# Reshaping a nanobody against an anti-sigma factor antagonist

The target is an anti-sigma factor antagonist from Planctomycetota.

Target sequence: MTERQHIVVTIIGELANVRFVDKRITDSANIEDLGEELFSLVTQDRMKHILLNFLGVEFMSSAALNKLITLDKKVKEVGGILRLCCLKDEIMEVFVLTRLNRVFDIRKTEAEALRAFGAES

Starting nanobody, numbered sequentially along its chain: QVQLQESGGGLVQPGGSLRLSCAASGRTRSTKNISWFRQAPGKEREFVAVAKKRSIMQFYADSVQGRFTVSRDDAKNTVYLQMNSLKPEDTAVYYCAIFVRKSFGEFDFYWGQGTQVTVSA

Structure prediction before any mutation:
């Protein structure tokens, strides 16, 4: 696995199960690094199934959300599936306000998300 | 119930500034979640900014980041939108809204009447 500063990745079969290191994802330099780390899951590690677990994340800027949109595009280009889970109410509010809740497959818990990936295979 | 009244709209030249106000009256116990939206002719209403009571939870649409600033005066139950460096594409009816959480990922919105902002030479 590539060394990463902003995410922690656990491989479960064909799935990359991703946690974020930072509680607040707002700094522009860190967001670029975060984006590169996320994209490398597809471009370097060749993962098609990615779960982003937001447990512990308290805030994200619009720039960070744009990286997630780009990741979703990259995952779809390779025929993969991206899901999100464990969004705090404050984070979910931003997704609703910006209509990103209509773009992403968001599950309440990690267990629900993992079951969805299991049903795919 | 709660009533929202926007003010401060008008005609302004490109590069100019306006300050919008959103005053809440009536039963205002949910005013901590006031947000700004806008609707240009022929387009869907879109998110602009949200001003939560805790100032660290301000969030902006990409199109206005760095140009618009949202703020609160809790003593007056009023939220402001400072709009700088205005462009013709900022022309819209601007609405404030209170959003109230019903359940995970479901929110009710309570809208003001709107105020017209026109950016034209």
């Amino acid at each position: 696995m590539t060394e990463r500063q902003h995410i922690v990745v656990t491989i479960i079969g064909e799935l990359a199960n991703v946690r974020f290191v930072d509680k607040r994802i707002t700094d522009s330099a860190n967001i670029e690094d975060l984006g590169e780390e996320l994209f490398s899951l597809v471009t370097q590690d060749r993962m098609k199934h990615i779960l982003l677990n937001f447990l512990g994340v308290e805030f994200m800027s619009s720039a960070a959300l744009n990286k997630l949109i780009t990741l979703d595009k990259k995952v779809k280009e390779v025929g993969g599936i991206l899901r999100l889970c464990c969004l705090k109410d404050e984070i979910m509010e931003v997704f609703v306000l910006t209509r990103l809740n209509r773009v992403f497959d968001i599950r309440k818990t990690e267990a629900e998300a993992l079951r969805a990936f299991g049903a795919e295979s | 119930q709660v009533q929202l009244q926007e003010s401060g709209g008008g005609l302004v030249q490109p590069g100019g500034s306006l300050r919008l106000s959103c005053a809440a009256s009536g039963r205002t116990r949910s005013t901590k979640n006031i947000s700004w939206f806008r609707q240009a002719p022929g387009k869907e209403r879109e998110f602009v900014a949200v001003a939560k009571k805790r100032s660290i939870m301000q969030f902006y649409a990409d199109s206005v980041q760095g140009r618009f600033t949202v703020s609160r005066d809790d003593a007056k139950n009023t939220v402001y939108l400072q709009m700088n460096s205005l462009k013709p594409e900022d022309t819209a009816v601007y609405y404030c809204a209170i959003f109230v959480r019903k359940s995970f990922g479901e929110f009710d919105f309570y809208w003001g009447q709107g105020t017209q902002v026109t950016v034209s030479a």

All structures and binding changes here are computational predictions, with no measurements to confirm them.

## The CDR2 and CDR3 loops

Q: In which direction does F59Q move binding?

A: Sharply downward, by prediction. In CDR2, the binder's Phe59 nestles against the target's Ser61, Ser62, Leu65 and Val94. Glutamine yields no reliable bound structure, suggesting that a polar amide cannot stand in for the ring on this partly greasy patch.

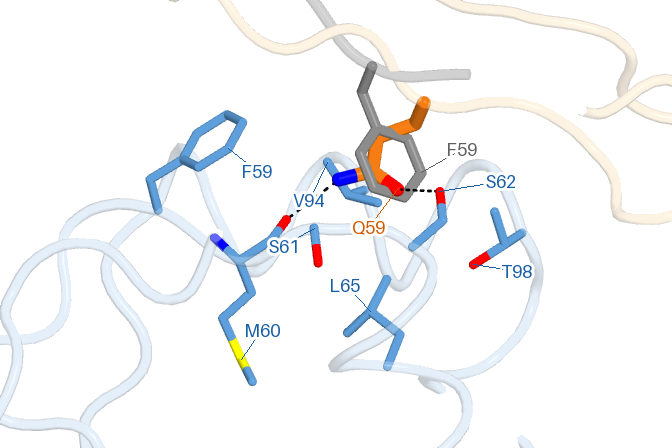
F59Q, with the old side chain gray, the new one orange, and target residues including Leu65 and Val94 blue. Dashes in these pictures mark polar contacts in a single prediction; the description keeps to bonds found in a majority of the models.

Q: Is F104R worth synthesizing for tighter binding?

A: No, it is predicted to bind far worse. The binder's Phe104, in CDR3, lies against the target's Met92 and Lys108, and the arginine candidate cannot be placed with confidence. Losing hydrophobic contact and putting a positive charge beside a lysine may both hurt.

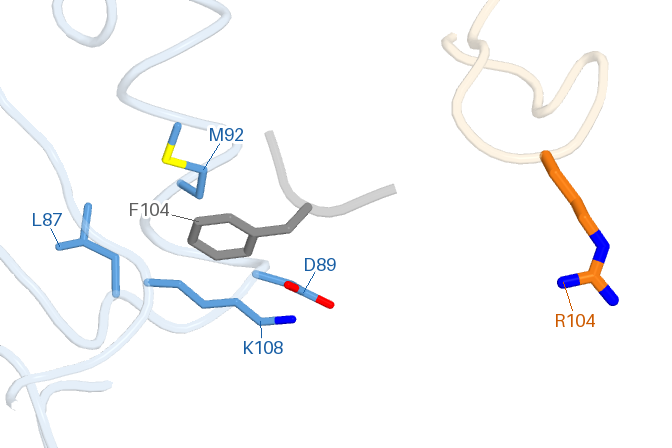
F104R laid onto the earlier pose, near target Asp89, Met92 and Lys108.

Q: Does I56M weaken or strengthen the association?

A: It strengthens it in the model, and this candidate becomes the parent sequence. Neither residue at this CDR2 position keeps a steady hold on the target, so the cause is unclear. Elsewhere, binder Asn33 gains a hydrogen bond to target Glu93 and binder Lys52 to the backbone of target Glu90, while binder Phe107 leaves Glu93.

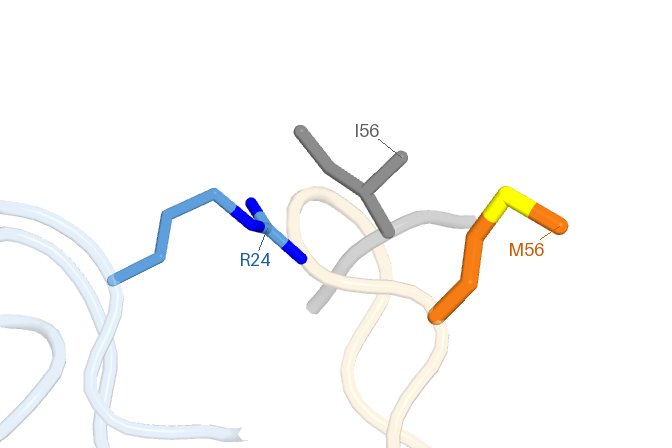
I56M, shown with target Arg24.

Q: Which way does binding go with F99Y and G105L together?

A: Upward, by prediction, and both CDR3 replacements join the parent sequence. The binder's Phe99 touches target Glu93 and Val96; tyrosine touches Glu93 and Leu97 and adds a hydrogen bond to Glu93. Where glycine has no lasting contact, binder Leu105 meets target Met92 and Ile106 and makes a backbone hydrogen bond with Asn101. Either replacement could account for the gain, which comes despite losing the hydrogen bonds that arrive with I56M.

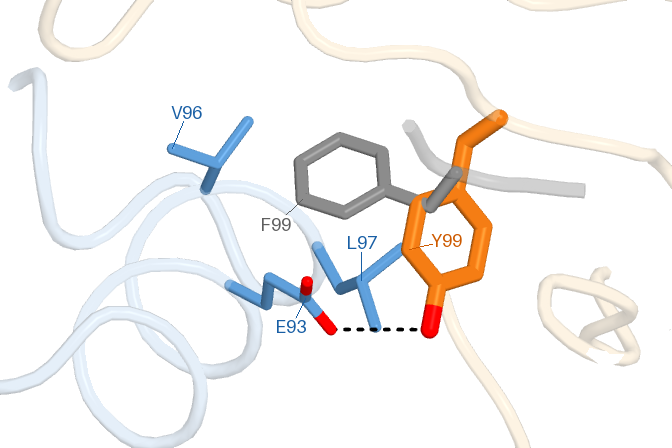
F99Y beside target Glu93, Val96 and Leu97.

## Around the target's Glu93 helix

Q: Would S35R be worth making for a tighter grip?

A: No, expected binding is far worse. The binder's Ser35, in CDR1, only grazes target Leu97, and arginine gives no dependable complex. There is probably too little room for a long, charged side chain.

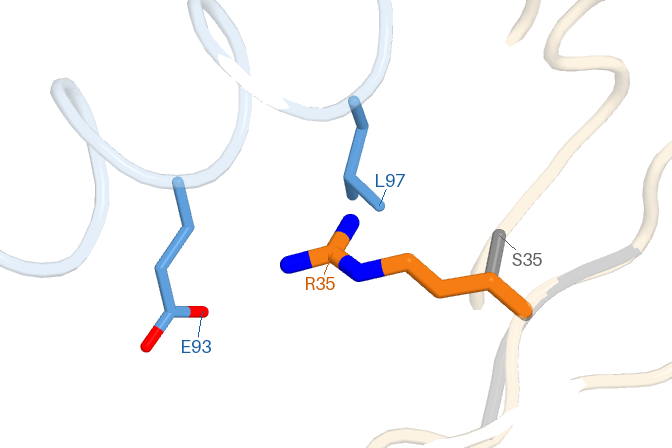
S35R laid onto the earlier pose, near target Glu93 and Leu97.

Q: Does Y99G loosen or tighten the association?

A: It loosens it greatly in the model. The binder's Tyr99 hydrogen-bonds to target Glu93 and covers both it and Leu97, whereas glycine scarcely reaches Glu93. Since phenylalanine also serves here, the missing ring probably matters more than the missing hydroxyl.

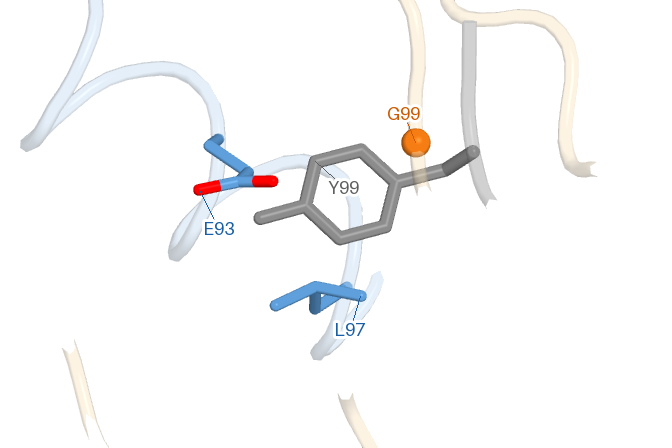
Y99G beside target Glu93 and Leu97.

Q: In which direction does K52R shift binding?

A: Upward: predicted binding improves, and the parent sequence takes this CDR2 replacement. Arginine keeps lysine's salt bridge to target Glu93 and adds a hydrogen bond to the backbone of target Glu90, plausibly because its broad guanidinium group can serve both partners. Binder Met57 also gains contact with target Arg24.

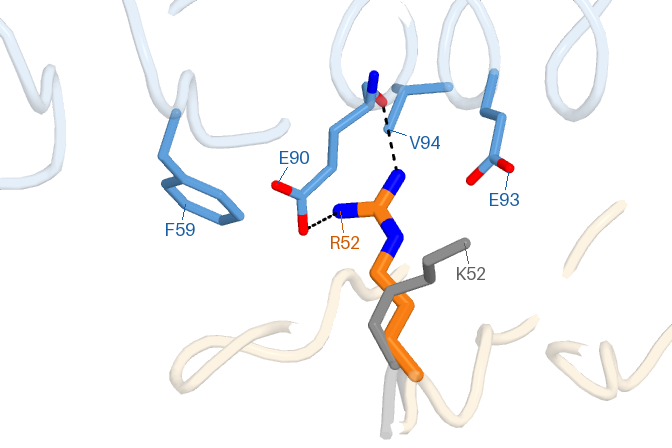
K52R with target Phe59, Glu90, Glu93 and Val94.

## CDR2 and the CDR3 aromatics

Q: Is Q58N worth synthesizing to improve affinity?

A: Probably not; computed binding looks unchanged, so the parent sequence keeps Gln58. Both amides at this CDR2 position merely brush the target's Phe59, leaving little to gain or lose by shortening the side chain.

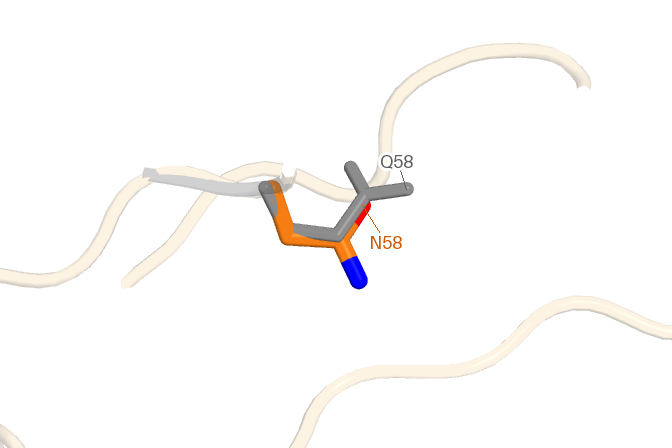
Q58N, with no target residue close enough to draw.

Q: Do S55Y and F109D together weaken or strengthen the association?

A: They weaken it severely, by prediction. In CDR2, Tyr55 reaches the target's Phe59, where serine has no steady partner. In CDR3, Asp109 trades phenylalanine's contact with target Leu97 for salt bridges to target Arg99 and Arg102. The binder shifts, its Phe37 leaving Leu97 and its Glu44 losing the salt bridge to Arg99. The new charge pairs may come at the cost of a better arrangement, though neither replacement can be blamed alone.

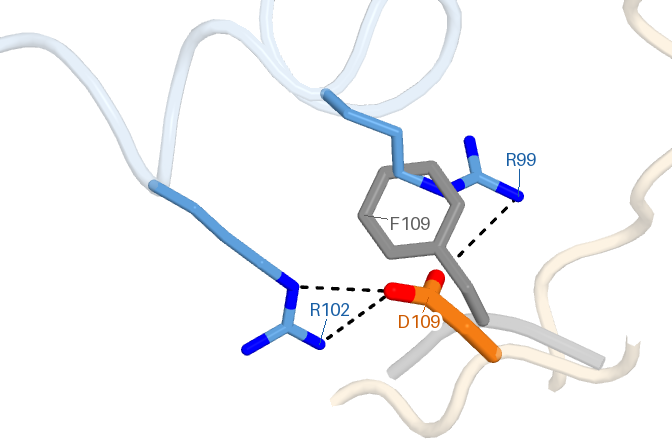
F109D near target Arg99 and Arg102, with the old binder laid onto the new pose.

Q: Where does binding head with F59Y and F109Y?

A: Downward in the model. Both tyrosines keep the old contacts, binder Tyr59 with the patch around target Leu65 and Val94, and binder Tyr109 with target Leu97. The contacts do not explain the decline, although burying a hydroxyl could carry a cost.

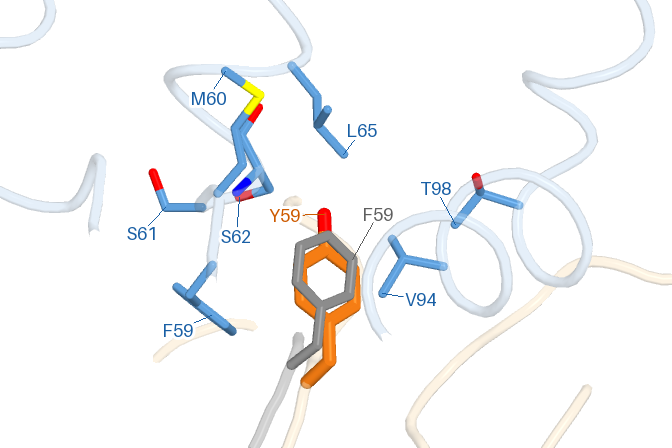
F59Y among target Phe59, Ser61, Ser62, Leu65 and Val94.

Q: Is a candidate with F59R and F104Y worth making?

A: No, it is expected to bind far worse. In the parent sequence, Phe59 covers the target's Leu65 and Val94, while Phe104 leans on target Ile106, Arg107 and Lys108. The candidate has no trustworthy bound pose. Charge on the greasy patch is a plausible cause, but the two effects cannot be separated.

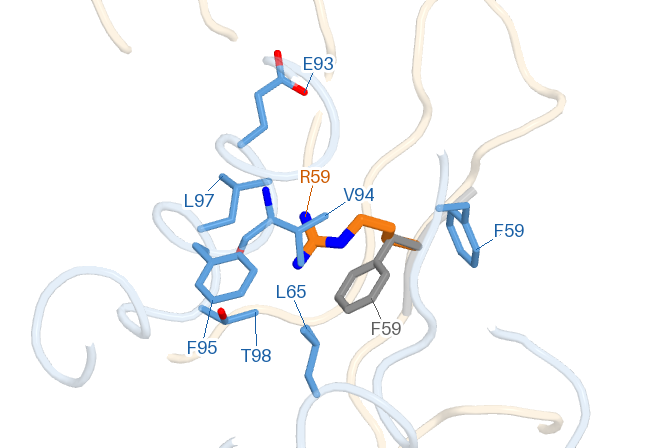
F59R laid onto the earlier pose, near target Leu65, Val94 and Leu97.

Q: Do M56E and M57N loosen or tighten the association?

A: They tighten it, by prediction, and both enter the parent sequence. Binder Met56 has no steady contact, whereas Glu56 rests against target Arg24 and forms a backbone hydrogen bond with it. Binder Asn57 exchanges methionine's contacts with target Arg24 and Phe59 for a hydrogen bond to Arg24. As a pair, these polar CDR2 residues seem to suit that arginine better.

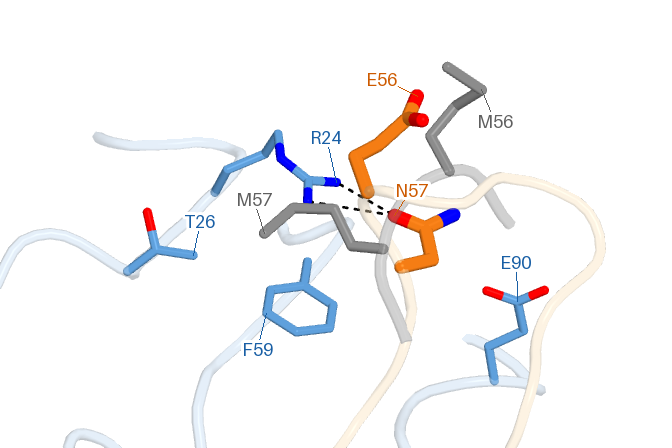
M56E and M57N with target Arg24, Thr26, Phe59 and Glu90.

Q: Which way do F59V and F109W move binding?

A: Steeply downward in the model. The parent's rings meet the target's Leu65 patch and Leu97 respectively, but this candidate produces no convincing complex. Valine may be too small, tryptophan too bulky, or both.

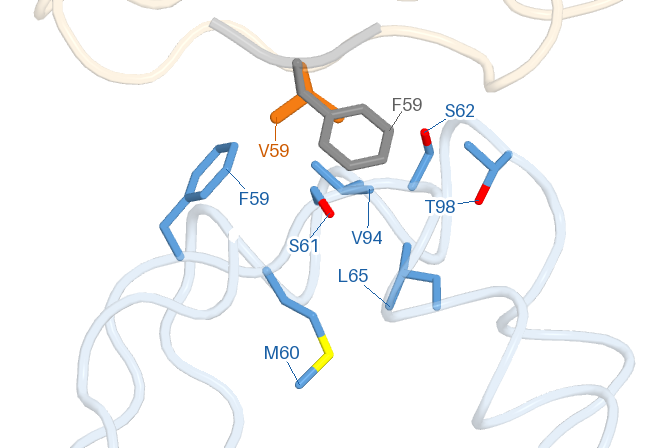
F59V laid onto the earlier pose, near target Ser62, Leu65 and Val94.

Q: Does F59M merit synthesis for tighter binding?

A: No, it is predicted to bind worse. Methionine retains the binder's contacts with target Phe59, Ser61, Ser62 and Val94 but loses Leu65. Hydrophobicity apparently preserves the pose, while the ring fills the site better.

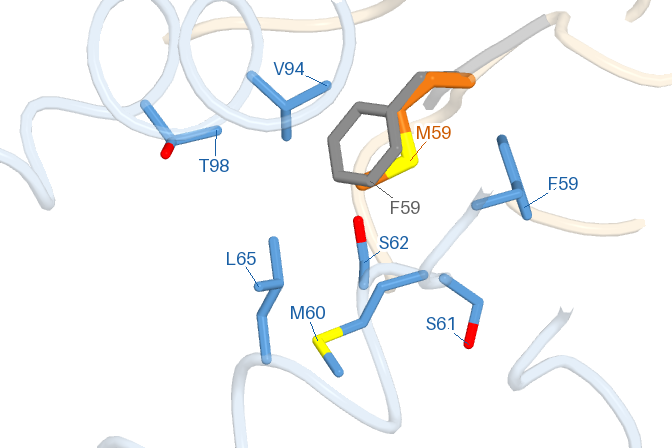
F59M among target Phe59, Ser61, Ser62, Leu65 and Val94.

Q: Does F109L weaken or strengthen the association?

A: Neither, by prediction, and the parent sequence stays. The binder's Phe109 sits against target Leu97, which leucine only skims, so close ring contact here appears dispensable.

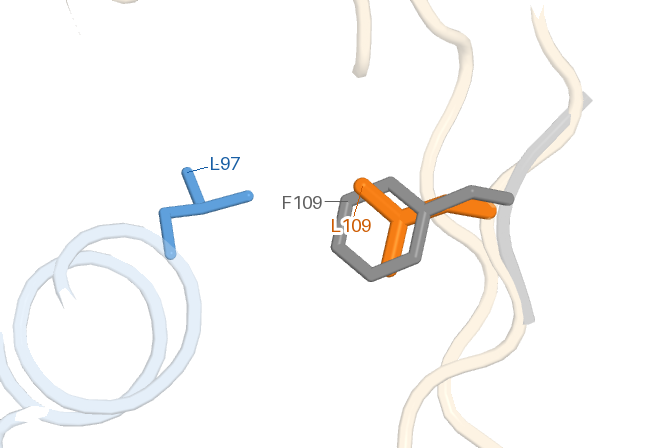
F109L beside target Leu97.

## The whole interface

The best design carries K52R, I56E, M57N, F99Y and G105L. It has a confidently modelled interface and is predicted to bind far better than the start.

Final sequence: QVQLQESGGGLVQPGGSLRLSCAASGRTRSTKNISWFRQAPGKEREFVAVARKRSENQFYADSVQGRFTVSRDDAKNTVYLQMNSLKPEDTAVYYCAIYVRKSFLEFDFYWGQGTQVTVSA

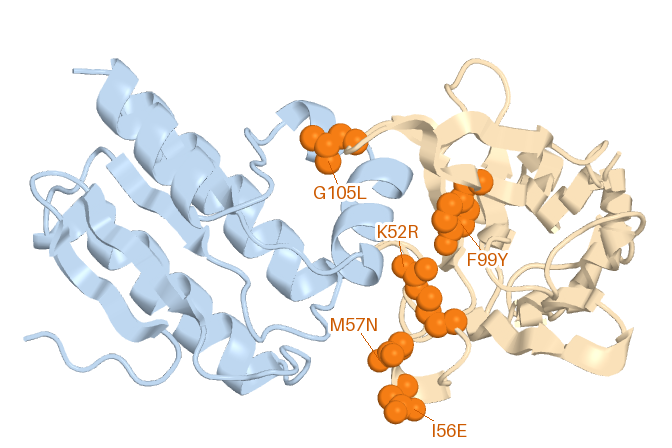
The final complex, with the target pale blue, the binder pale orange and side chains that differ from the start as orange spheres.

The predictions favor hydrophobic coverage flanked by polar contacts. On the binder, that means phenylalanine at 59 for the target's Leu65 and Val94, a ring at 99 over target Glu93 and Leu97, and Phe104 with Leu105 near target Ile106. Tyr99 and Leu105 are supported as a pair, as are Glu56 and Asn57 facing target Arg24. Arginine is preferred to lysine at binder position 52, opposite target Glu90 and Glu93, while position 109 accepts phenylalanine or leucine.

They argue against glutamine or methionine at binder position 59, arginine at 35 or 104, and glycine at 99. They also caution against combinations that gain salt bridges while disturbing the hydrophobic contacts around the target's Leu97.